User: How does a minibinder grip a site that pairs a greasy strand edge with a highly charged helix? The target is an ACT domain-containing protein.

Target: MKVAEVLLKYGLRITQDGDVKCGDIRVPAVQIAEEAGVDRRAVDSTAETVLASDELRGIFSSLRPVPYLKGVAQQLNLGVIEILPTDAKKPGIISDVSGVISEFNVSIRQSLTDDPYFVGQPKLTVITSEPLSGDIIEALRDLPSVESVIVY

Starting binder: GRYYEFPFKDKDGDDRSIYVYVDTDDKGTKIRIYNERLGRTREYTFKDKKVYVFYDPDDDDYVYVYLYPRDKKVDEDDLRKKAKRGLIIIPIQ

Advisor: It has to satisfy backbone hydrogen bonds, cover nonpolar surface and accommodate both charges. Here binder V65 and L67 pair with target V151 and V149, while Y44 and F46 cover target I137. Binder loops meet the target's E138, R141 and D142. All structures and outcomes are computed rather than measured, so they may be mistaken.

User: Should I expect V63K with R70K to bind better or worse than this starting baseline?

Advisor: Far worse, by prediction, with no reliable bound structure. Binder V63 only grazes target V151 and Y152, while R70 forms a salt bridge with target D142. Charge beside that nonpolar edge may be costly, but neither mutation is tested alone.

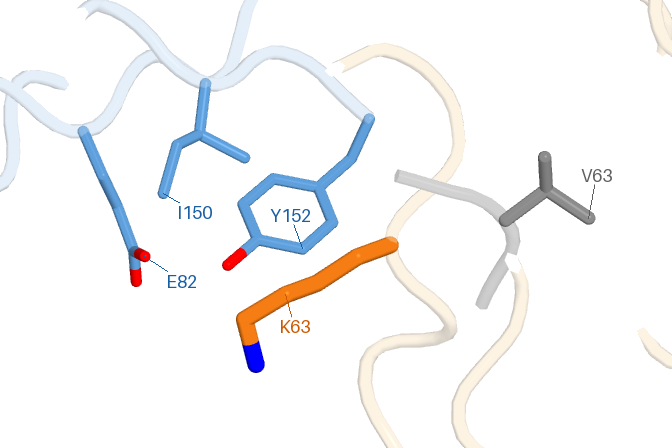
V63K overlaid on the earlier pose near target E82, I150 and Y152, with the old side chain gray, the new orange and target residues blue. These views use one predicted model apiece and draw its polar contacts as dashes; some don't hold up in repeat predictions, and the text doesn't count them.

User: Claim: Y64G, R70K, L87F and I92N together improve predicted binding. Agree?

Advisor: Agree, and this variant becomes the baseline. Glycine gives up most of the tyrosine's contact with target I150 and Y152. Binder K70 loses the D142 bridge but also the likely repulsion from target R141; positions 87 and 92 stay off the interface. Binder K47 gains a salt bridge to target D135, and K49 replaces D48 against E138 and R141. Credit cannot be divided, though R70K is evidently tolerable here.

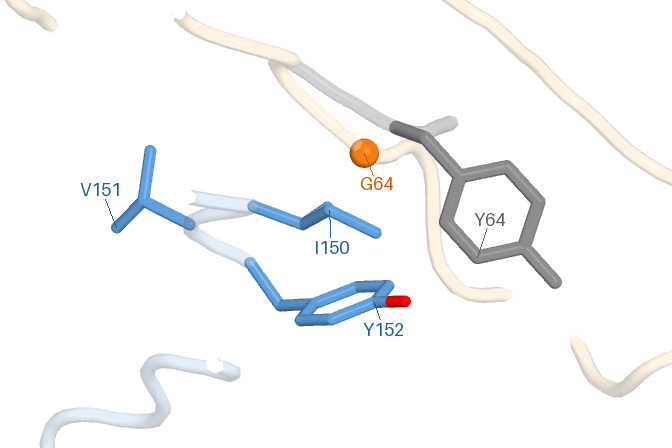
Y64G beside target I150, V151 and Y152.

User: Do K47E and D48P reduce predicted binding?

Advisor: Yes, sharply, and no convincing complex emerges. Binder K47 pairs with target D135 and hydrogen-bonds through its backbone to E138. Glutamate would face those acids with a like charge, and proline may distort the loop.

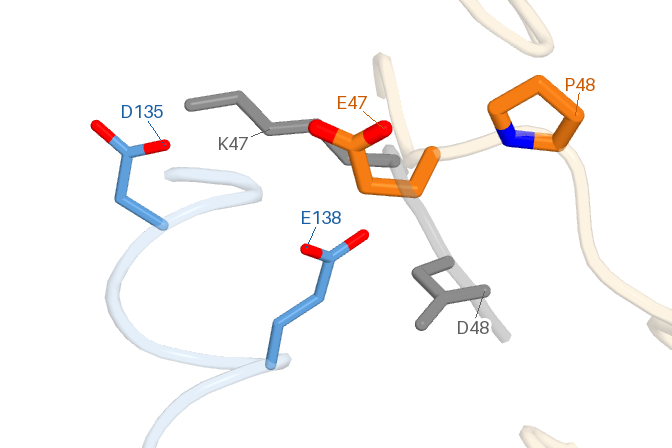
K47E and D48P near target D135 and E138.

User: Imagine the baseline with only K47N and V63E added. How would modelled affinity compare?

Advisor: Much lower, again without a dependable pose. Asparagine cannot keep the salt bridge to target D135, and glutamate puts charge near target V151. Either could be responsible.

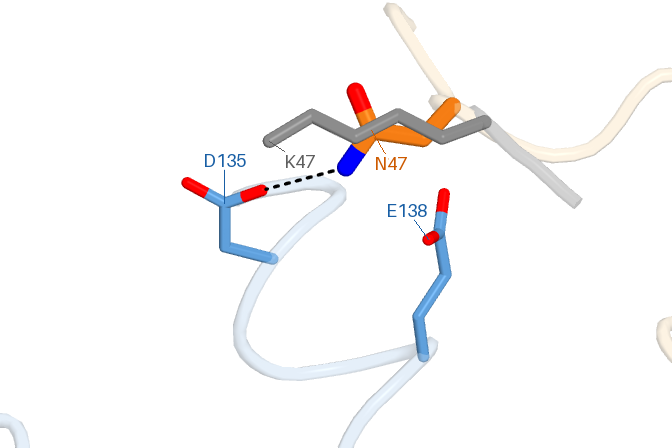
K47N near target D135 and E138.

User: Do F46K, K49R and Y68Q undermine the baseline?

Advisor: Yes, severely in the prediction, leaving the binder's placement uncertain. Its F46 covers target G134, I137 and E138, K49 bridges to D142, and Y68 rests on S148. Trading a ring for lysine over that nonpolar patch is a plausible cause.

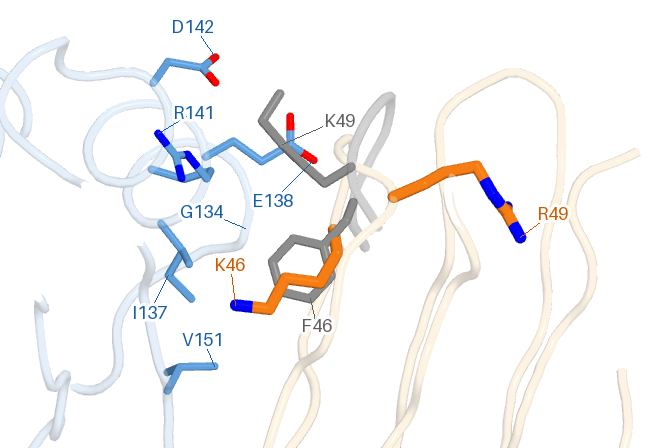
K49R and F46K overlaid on the earlier pose near target G134, I137, E138, R141 and D142.

User: Estimate the effect of Y44A, F46H, Y62F and V63A.

Advisor: They likely impair binding greatly; no trustworthy arrangement appears. Alanine removes the ring covering target I137 and V151, and histidine makes position 46 more polar. Phenylalanine lacks the hydroxyl that binder Y62 offers to the backbone of target K70, A73 and Q74.

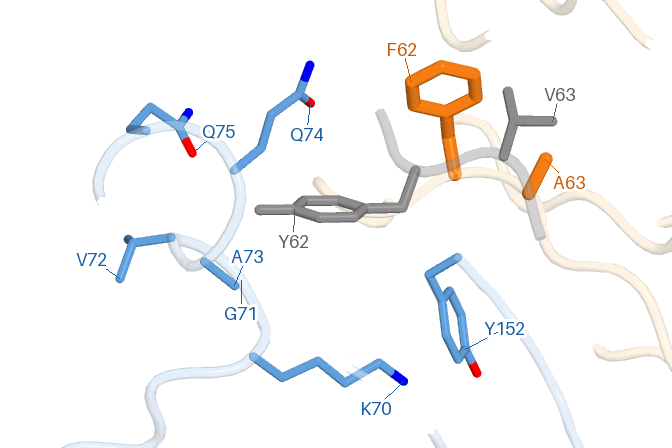
Y62F and V63A near target K70, A73, Q74 and Y152.

User: I'm considering ordering K47R, Y62I, Y66F and L67K together. Better or worse?

Advisor: Predicted binding is far worse, with no well-defined complex. Arginine keeps the charge, and phenylalanine keeps a ring for target I150. I suspect the other changes more: isoleucine cannot make Y62's side-chain hydrogen bonds, and lysine brings charge where leucine meets target I137.

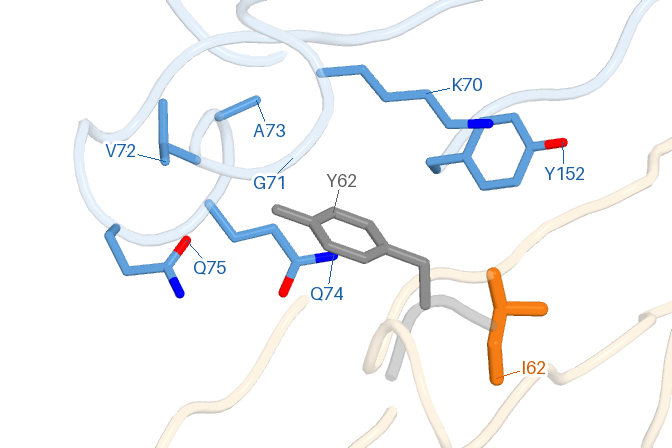
Y62I overlaid on the earlier pose near target G71, Q74 and Y152.

User: Claim: K49R, L67Y and P69D make a better predicted binder. Agree?

Advisor: Disagree; it is expected to bind far worse, although Y67 adds hydrogen bonds to target E138 and R141. Binder R49 leaves the interface, D69 keeps little of proline's contact with R141, and K72 loses its salt bridge to target E147. Those losses may outweigh the new bonds.

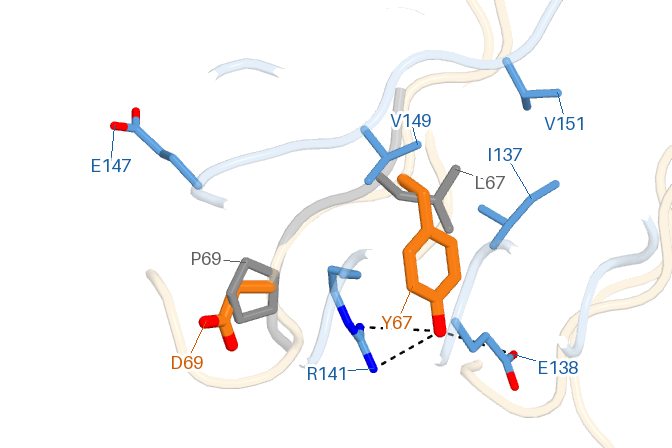
L67Y and P69D near target I137, E138, R141 and E147.

User: Do F46Y and V63I weaken modelled binding?

Advisor: Yes, greatly. Binder Y46 still reaches target I137 but loses G134 and E138, and the K47 bridge to target D135 disappears. Isoleucine, like valine, only brushes the target. The added hydroxyl may fit poorly against the helix.

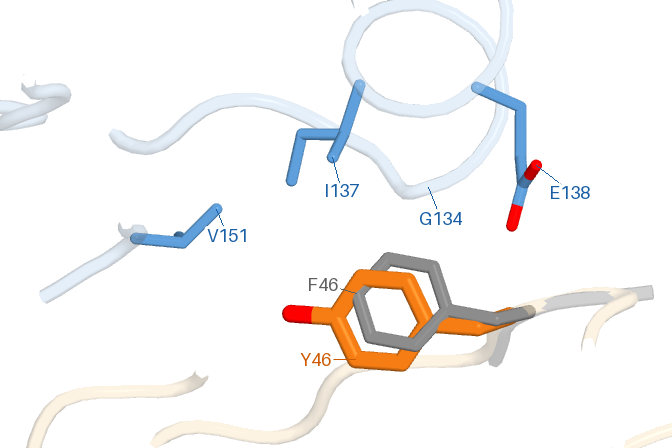
F46Y beside target G134, I137 and E138.

User: Suppose only R40E, T45M and D48Y are added. How does affinity compare?

Advisor: It is predicted to be lower. Binder E40 touches target Q74 but loses arginine's hydrogen bond to its backbone, and M45 stays peripheral. Y48 settles against target R141, apparently displacing K49, which loses its bridge to D142.

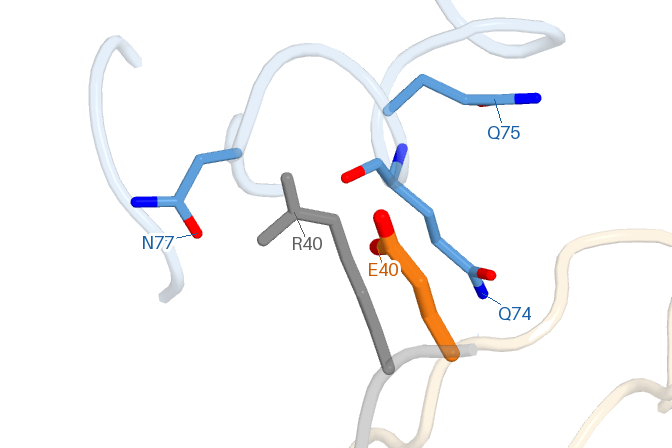
R40E near target Q74, Q75 and N77.

User: Do Y68F, P69S and K82Y undermine what the baseline does well?

Advisor: No, they build on it in the prediction and are carried forward. Serine has the backbone NH that proline lacks, and binder S69 now pairs with target E147, plausibly extending the strand pairing. F68 stays against target S148 and gains a backbone hydrogen bond to R141, while Y82 makes no lasting contact. Binder D48 regains its R141 salt bridge as K47 loses its bridge to D135.

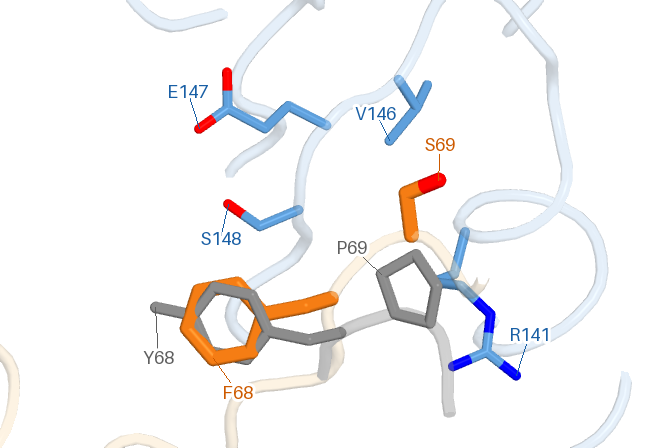
Y68F and P69S beside target R141, E147 and S148.

User: What is your estimate for Y44W, D48Y and Y66F?

Advisor: Binding likely suffers badly. Binder W44 touches target V151 and Y152 but loses I137 and the hydrogen bond to Y152's backbone. Y48 gives up the R141 salt bridge, while F66 keeps contact with I150. The lost polar bonds may explain the drop.

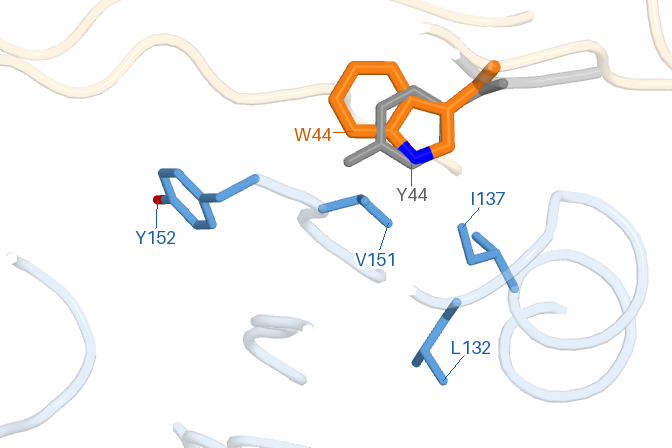
Y44W near target I137, V151 and Y152.

User: Would a variant with R40Q and Y66R bind better or worse?

Advisor: Better, as modelled, making it the new baseline. Binder Q40 keeps the hydrogen bond to target Q74's backbone and also nestles against that residue. R66 still lies along target I150 and adds a hydrogen bond to S148, which suits its long chain and polar tip. Binder F54 also reaches I150. Either mutation could drive the gain.

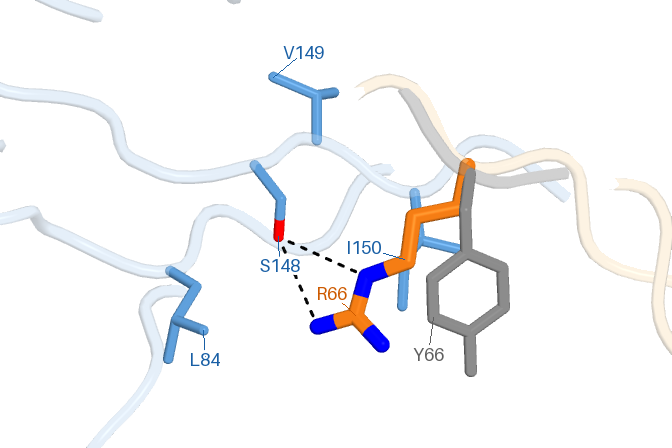
Y66R beside target L84, S148 and I150.

User: Claim: D48Q, F54T and V65Y raise predicted affinity. Agree?

Advisor: Disagree; it falls steeply. Binder Q48 swaps the salt bridge with target R141 for a hydrogen bond, and T54 loses target I150. Y65 still pairs with target V151, but its bulk may disturb the strand, since F68 and S69 also lose contacts.

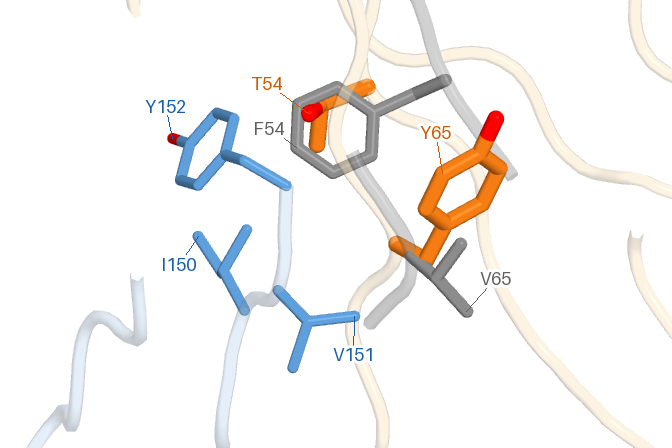
V65Y and F54T near target I150, V151 and Y152.

User: Do Y52K, V65L and K72R reduce expected binding?

Advisor: Yes, by a wide margin. Binder L65 keeps the backbone pairing with target V151 but loses valine's side-chain contact, and F54 slips off I150. R72 preserves the bridge to target E147. Position 52 is off the interface, so any effect there would be indirect.

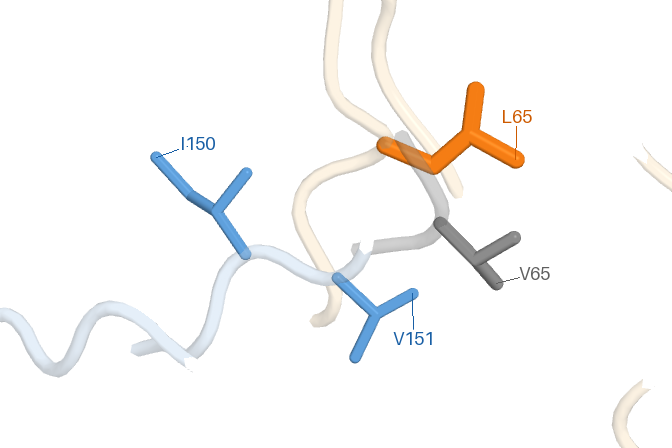
V65L beside target I150 and V151.

User: Imagine adding just D48I and L67F. How would affinity compare?

Advisor: The prediction is much lower. Binder I48 touches target E138 and R141 but cannot form a salt bridge. F67 gains contact with target I137, yet V65 loses its side-chain fit against V151, suggesting that the ring crowds its neighbors.

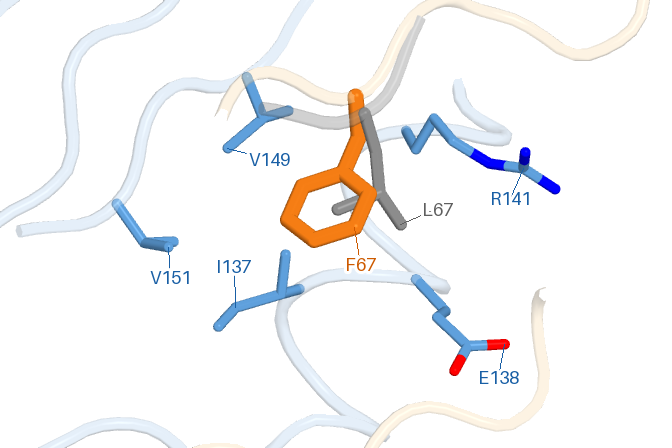
L67F near target I137, R141, V149 and V151.

User: Which design comes out best, and what does this target want?

Advisor: The best carries R40Q, Y64G, Y66R, Y68F, P69S, R70K, K82Y, L87F and I92N. It has a confidently modelled interface and is predicted to bind far better than the start.

Final binder: GRYYEFPFKDKDGDDRSIYVYVDTDDKGTKIRIYNERLGQTREYTFKDKKVYVFYDPDDDDYVGVRLFSKDKKVDEDDLRKYAKRGFIIIPNQ

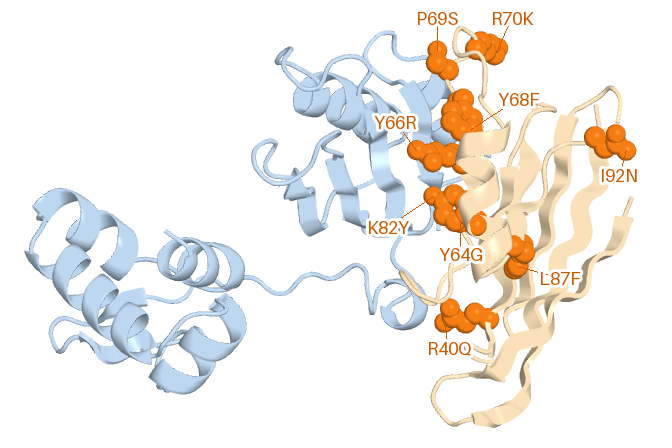
The final complex, with the target pale blue, the binder pale orange and mutated side chains as orange spheres.

The predictions favor a binder strand whose V65, L67 and S69 pair with target V151, V149 and E147, with modest side chains there and R66 reaching across I150 to S148. They favor Y44 against target V151, F46 against I137, and hydrogen-bond donors at 40 and 62 for the target backbone from G71 to Q74. Binder D48 and K72 supply opposite charges for target R141 and E147.

Since mutations always come in groups, the cautions are inferences: avoid larger side chains at binder 65 and 67, polar replacements at 46, and substitutions for Y44, K47, D48, Y62 or V63.